The target is a VOC domain-containing protein.

Target sequence: MVTRIAVVSLWAEDVPTTVHFYRDVIGLSLLPHHGEYPHFDLDGSYLVILRGHPVPAQDAEPSHFPIVAFSVSDLDASVARLLDHDIQLSWSEDKDSLPRWVMFHDPAGNLIELVQLEGEK

Starting minibinder sequence: QEKEKRHAGAYILSEVQKHPTPESLKLLKEQVKEKDNIYFWYSTKNTVYSLQNRLKDIGDEEVKELLEEIEELTEKKIAQN

A model of the two together, with the target as the first chain:
Amino acid sequence: MVTRIAVVSLWAEDVPTTVHFYRDVIGLSLLPHHGEYPHFDLDGSYLVILRGHPVPAQDAEPSHFPIVAFSVSDLDASVARLLDHDIQLSWSEDKDSLPRWVMFHDPAGNLIELVQLEGEK
Amino acid sequence: QEKEKRHAGAYILSEVQKHPTPESLKLLKEQVKEKDNIYFWYSTKNTVYSLQNRLKDIGDEEVKELLEEIEELTEKKIAQN
Repeated sequence: MVTRIAVVSLWAEDVPTTVHFYRDVIGLSLLPHHGEYPHFDLDGSYLVILRGHPVPAQDAEPSHFPIVAFSVSDLDASVARLLDHDIQLSWSEDKDSLPRWVMFHDPAGNLIELVQLEGEK
Repeated sequence: QEKEKRHAGAYILSEVQKHPTPESLKLLKEQVKEKDNIYFWYSTKNTVYSLQNRLKDIGDEEVKELLEEIEELTEKKIAQN
């Protein structure tokens, strides 16, 4: 029986820059010295950054790629950090709909979502 | 005005994706030269990749030329990091 997502792997050509982005801009917890590949703690699951050659998801319809959505406690604060680094954001079309979310692309070009779920913040 | 300055890179990337004209691309090129921001350079690289694919068969020659110039400049900026 499947229980949970154990690992999400994202590929990047520039692993250090991608790691710094998830650590410093997104705010994930980088695990200390975790073997060959960087691992971020996702509350018992992991995000892993693998060296490779992803195809950027820019200008693609969301249906072209799986989307990783991170839950955040304060979406406005997360958005402010993204904007401070000139990250282009795509908002939900209906800003009065719940839950609130934004999409953007990480430095490797992966399509990523942040969502503020009910009861968080 | 100051708010516009702080987010000028993100604004220009959005304008270029909506309206990839010689005018908007020249503004993007200026932002690539002016900004010392690795995430902006990667956002630009990825945006240029997407536009080159979208416009390869139908795009204006001046637009295609500007995209190549921005690509080359952005790669140099990333390499200097």

Nothing here is measured in a lab: all structures and outcomes are computed predictions.

The first variant carries p.Ile38Gln in binder helix 3, where isoleucine rests against target Thr17. Predicted binding is far worse than that of the starting design, which remains the baseline. No reliable complex emerges, but a polar amide probably substitutes poorly for nonpolar packing.

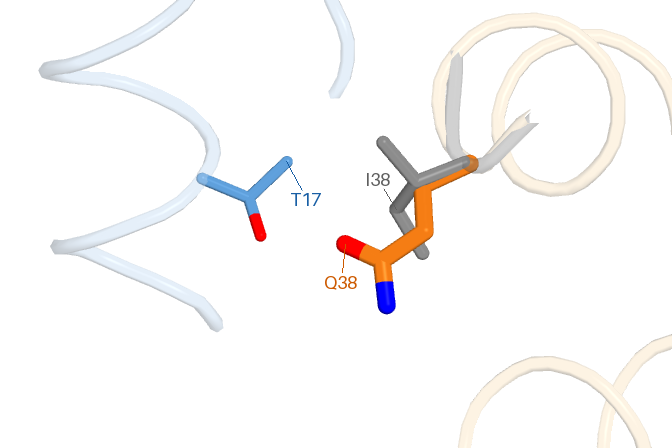
p.Ile38Gln overlaid on the baseline pose near target Thr17, with the old side chain gray, the new one orange and target residues blue. Dashes in these pictures mark polar contacts in a single prediction; the text goes by what most predictions agree on, which may be fewer bonds.

Further along helix 3, p.Ser50Asp replaces a serine that touches target Gln58 and hydrogen-bonds to Asp59. On this prediction, binding would be about the same, so the baseline stays. The aspartate still meets Gln58 but loses the hydrogen bond, which appears dispensable.

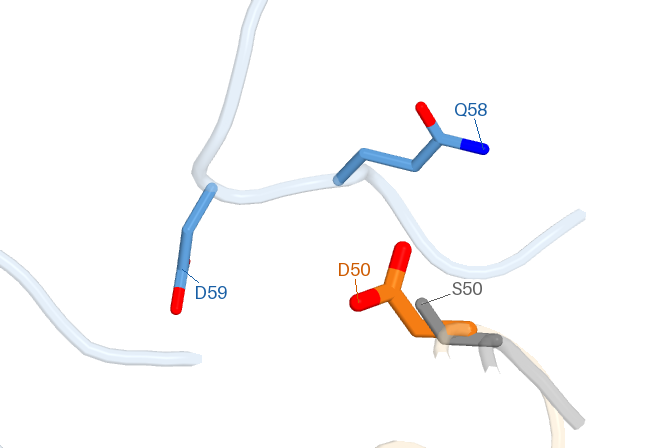
p.Ser50Asp beside target Gln58 and Asp59.

In a binder loop, p.Lys35Leu replaces a lysine that lies against target Asp86 and forms a salt bridge with it. This variant is expected to bind far worse and is dropped. Its placement is uncertain, plausibly because leucine leaves that carboxylate without a positive partner.

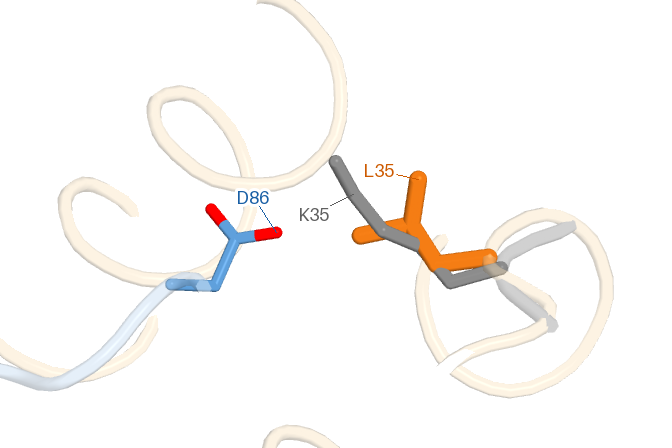
p.Lys35Leu overlaid on the baseline pose near target Asp86.

The next variant combines p.Gly9Lys, p.Ser14Asn, p.Ile38Val and p.Asn46Gly. On the target, the glycine backbone bonds to Asp86, the serine touches Gln88, the isoleucine meets Thr17, and the asparagine contacts Pro56 and the Pro107 backbone. The model suggests much looser binding, and the baseline stays. No dependable pose results; crowding at binder position 9 or a glycine-weakened helix could contribute.

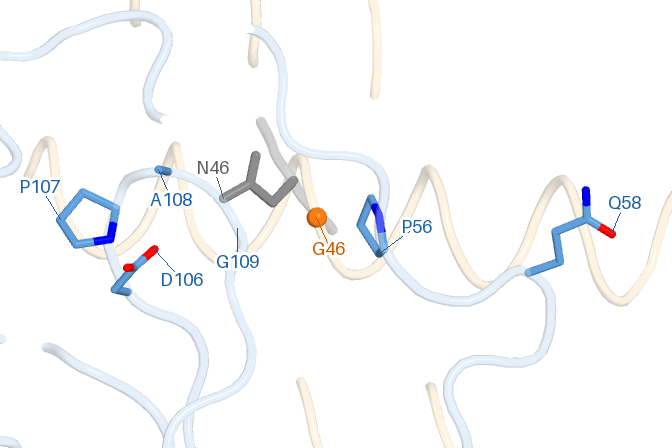
p.Asn46Gly near target Pro56, Gln58 and Pro107.

Another set is p.Leu13Met, p.Phe40Met, p.Lys45Arg and p.Tyr49Arg. The phenylalanine sits against target Asp86 and the tyrosine against Val55 and Pro56, while the leucine grazes Asp86 and Gln88 and the lysine grazes Glu13. Computed binding falls far below the baseline, and the set is discarded. With no trustworthy complex, the loss of two aromatic rings is only a possible cause.

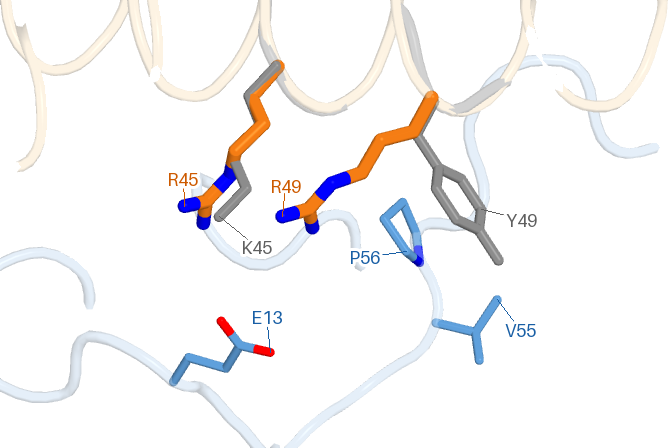
p.Tyr49Arg and p.Lys45Arg overlaid on the baseline pose near target Glu13, Val55 and Pro56.

The changes p.Ala10Leu, p.Gln17Arg, p.Tyr39Leu and p.Tyr49Ile come together. The alanine backbone bonds to target Asp86, the glutamine bonds to Gln88, and binder Tyr49 covers target Val55 and Pro56. Binder Tyr39 nestles among target Thr17, Phe21, Val25, His85 and Pro107, hydrogen-bonding to the Phe21 backbone. On this prediction, binding would be far weaker, so none is kept. No clear pose emerges; leucine may underfill the Tyr39 pocket and lacks its hydroxyl, though that change is not isolated.

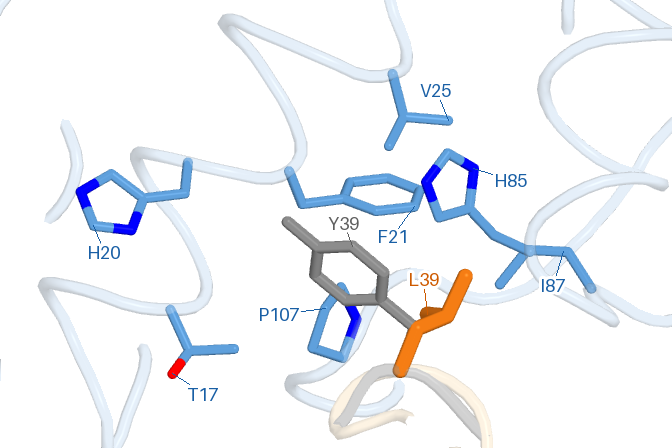
p.Tyr39Leu overlaid on the baseline pose among target Thr17, Phe21, Val25, His85 and Pro107.

Within helix 3, p.Ile38Ser, p.Phe40Arg, p.Tyr42Met and p.Arg54Tyr are combined. The first two original residues meet target Thr17 and Asp86, respectively; the tyrosine bonds to Asp14 and touches Thr17 and Pro107, and the arginine pairs with Asp59. This variant is predicted to bind much worse and is set aside. It has no reliable placement, perhaps because packing and polar contacts are removed together.

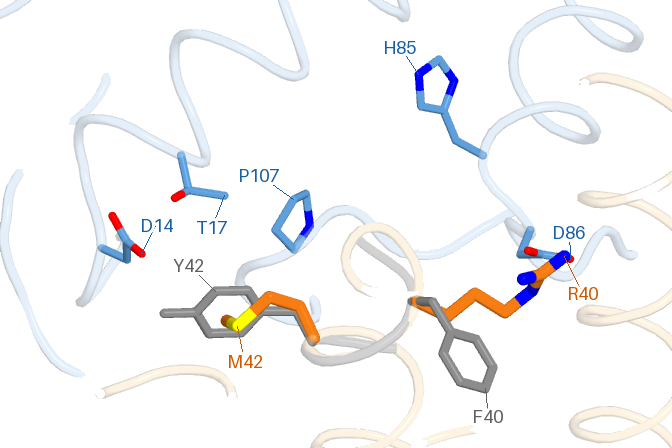
p.Tyr42Met and p.Phe40Arg overlaid on the baseline pose near target Asp14, Thr17, Asp86 and Pro107.

Next come p.Gln17Tyr, p.Leu27Lys, p.Asn46Arg and p.Tyr49Gln. The original glutamine bonds to target Gln88, the leucine has no stable contact, the asparagine meets Pro56 and Pro107, and the tyrosine covers Val55 and Pro56. The modeled complex suggests essentially unchanged binding, and the baseline stays. Binder Arg46 now lies against target Gln58 and His105, while binder Tyr17 and Gln49 only brush the target and Lys27 stays clear. The arginine's contacts may offset the losses, which include binder Ser50's packing and Arg54's salt bridge.

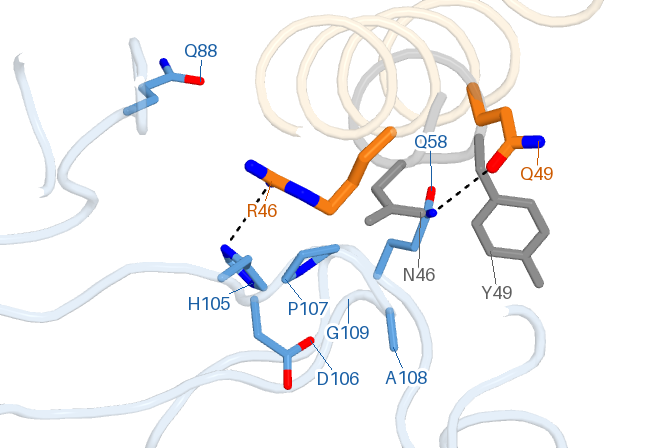
p.Asn46Arg and p.Tyr49Gln near target Gln58, His105 and Pro107.

On its own, p.Asn46Arg replaces the asparagine that touches target Pro56 and bonds to the Pro107 backbone. Predicted binding is better than that of the baseline, and this variant becomes the new baseline. The arginine lies against target His105 and bonds to the Asp106 backbone. Binder Ser14 gains a hydrogen bond to target Gln88, while binder Tyr49 and Ser50 lose their packing. Arginine's reach and hydrogen-bond donors probably suit this patch well enough to outweigh those losses.

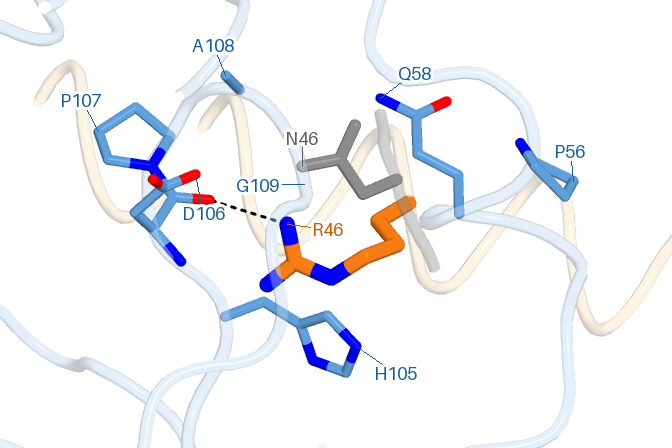
p.Asn46Arg near target Pro56, His105, Asp106 and Pro107.

The following variant adds p.His7Arg, p.Lys33Glu, p.Arg46Tyr and p.Lys76Glu. The histidine touches target Leu83 and bonds to its backbone, the arginine engages His105 and Asp106, and neither lysine makes a lasting contact. On this prediction, binding would be much weaker, so the baseline holds. No credible complex forms; losing binder Arg46 is a plausible cause, as is the added negative charge near an acidic site.

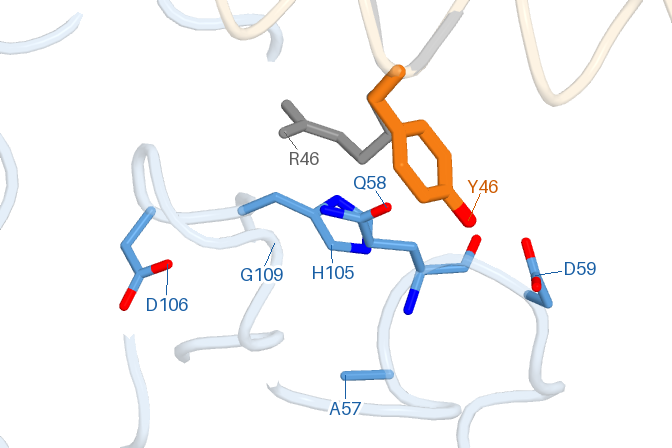
p.Arg46Tyr overlaid on the baseline pose near target Gln58, His105 and Asp106.

The single change p.Phe40Gln replaces the ring resting on target Asp86. This variant is expected to bind worse and is not kept. Glutamine still meets Asp86, and binder Asn37 gains a hydrogen bond to it, but binder Ala10 loses its backbone bond and Lys35 its packing there. The ring may help hold these partners around the aspartate.

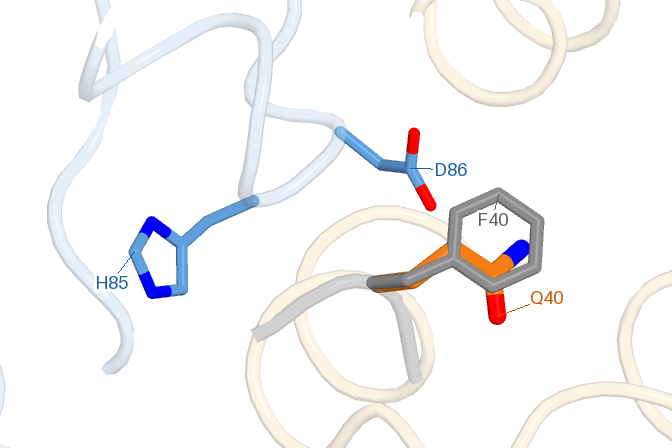
p.Phe40Gln beside target His85 and Asp86.

Another combination is p.Ala10Glu, p.Lys35Arg, p.Ile38Leu and p.Arg46Glu. The alanine and lysine hold target Asp86, the isoleucine meets Thr17, and the arginine engages His105 and Asp106. The model suggests far looser binding, leaving the baseline in place. No firm pose is available, but new glutamates near target Asp86 and Asp106 could be repelled.

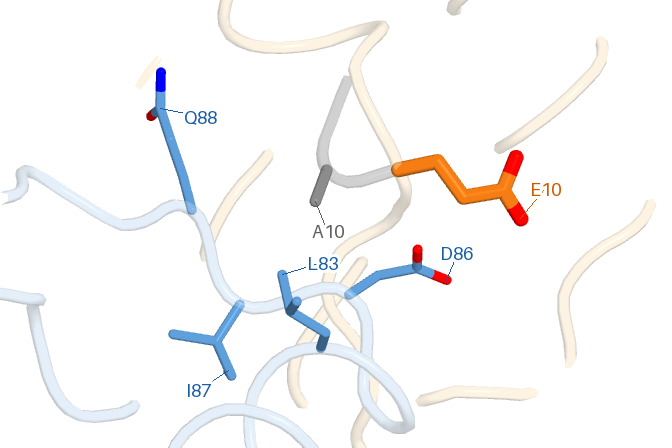
p.Ala10Glu overlaid on the baseline pose near target Leu83, Asp86 and Gln88.

With p.Ser14Asn, p.Gln17Arg, p.Lys35Phe and p.Phe40Tyr, the first two changes replace hydrogen-bond partners of target Gln88, and the others replace residues against Asp86. Computed binding is far worse than that of the baseline, which stays. The complex is uncertain; losing the lysine's salt bridge would fit the p.Lys35Leu result, though the other changes may contribute.

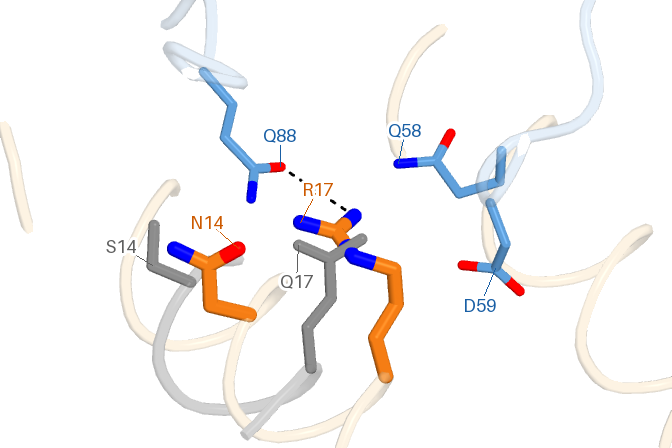
p.Gln17Arg and p.Ser14Asn with target Gln58, Asp59 and Gln88.

The next variant carries p.His7Arg, p.Val48Ala, p.Tyr49Glu and p.Asn53Tyr. The histidine, in helix 1, contacts target Leu83; the valine has no stable contact, and the tyrosine and asparagine only graze Asp59. On this prediction, binding would be stronger, and all four changes enter the baseline. The new arginine touches target Leu83 and Asp84, forms a salt bridge with Asp84 and bonds to the Ala80 backbone. The other three new residues make no lasting contact.

Binder Arg6 also settles against target Asp84. Binder Leu13 gains packing and a backbone bond with target Gln88, which loses its bonds to binder Ser14 and Gln17. Charge pairing at Asp84 is a plausible reason for the gain, but p.His7Arg is not isolated and also appears in an earlier set that fares badly.

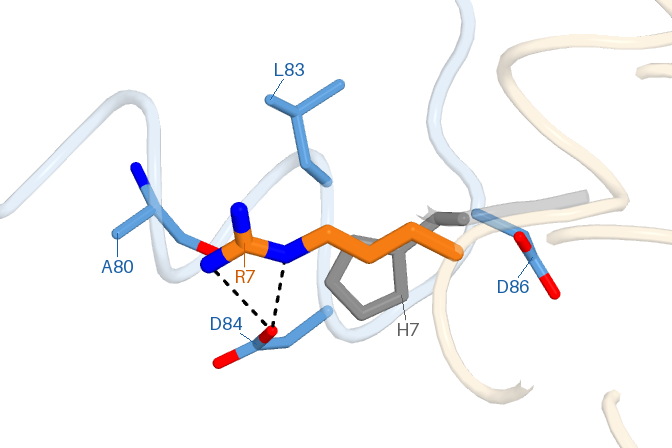
p.His7Arg near target Ala80, Leu83 and Asp84.

In helix 3, p.Ser43Asn replaces a serine that skims target Asp86 and Ile87. This variant is predicted to bind about the same and is not adopted. Asparagine additionally brushes target Gln88, His105 and Asp106. Gln88 gains a hydrogen bond to binder Thr47 and loses the one to binder Leu13, possibly an even trade.

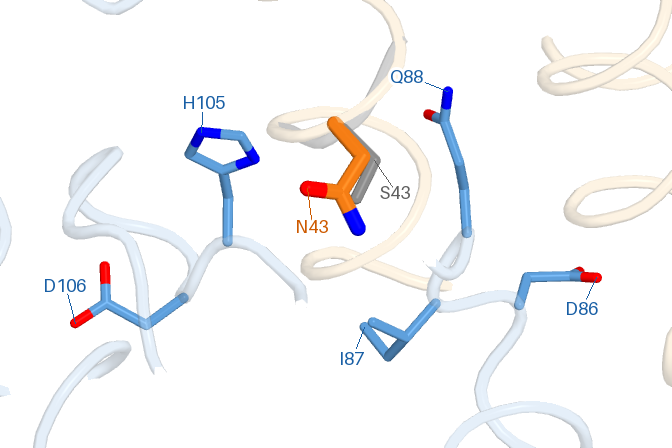
p.Ser43Asn among target Asp86, Ile87, Gln88, His105 and Asp106.

In helix 1, p.Gln17Tyr replaces a glutamine that now only grazes target Gln88. The modeled complex suggests looser binding, so the glutamine stays. Tyrosine touches Gln88 just as lightly, and the contacts do not explain the difference.

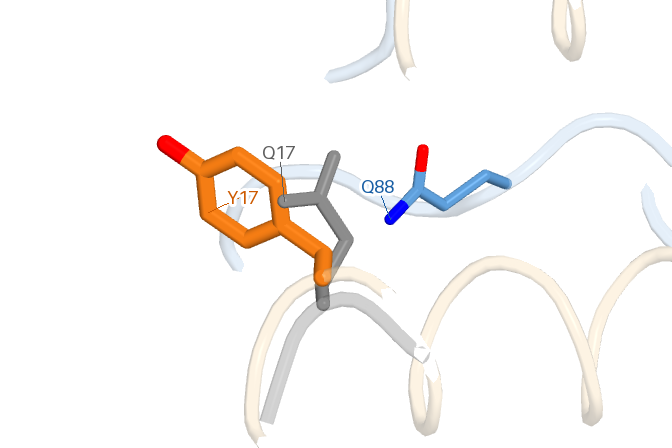
p.Gln17Tyr beside target Gln88.

The best design overall carries p.His7Arg, p.Asn46Arg, p.Val48Ala, p.Tyr49Glu and p.Asn53Tyr. It is predicted to bind better than the start, with a confidently modeled interface.

Final sequence: QEKEKRRAGAYILSEVQKHPTPESLKLLKEQVKEKDNIYFWYSTKRTAESLQYRLKDIGDEEVKELLEEIEELTEKKIAQN

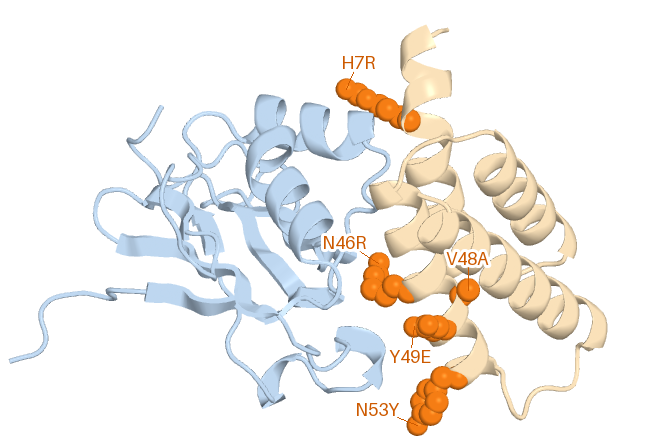
The final complex, with the target pale blue, the binder pale orange and side chains that differ from the start as orange spheres.

The predictions favor a binder that surrounds target Asp86, with small residues at positions 9 and 10 offering backbone hydrogen bonds, lysine at 35 supplying charge and phenylalanine at 40 providing packing. Nearby, they favor nonpolar isoleucine at 38 against target Thr17. Binder Tyr39 fills the pocket by target Phe21, and binder Tyr42 bonds to target Asp14. Both look worth keeping, although they, like positions 9 and 10, are changed only in combinations.

The clearest predicted gain comes from arginine at 46, which in the final complex bonds to target Gln88 and His105. Arginines at 6 and 7 appear to suit target Asp84, while binder positions 49 and 50 seem more tolerant. The predictions argue against removing the charge at 35, putting glutamine at 38 or 40, or adding tyrosine at 17 to the final design. Less certainly, they disfavor acidic side chains at 10 and 46.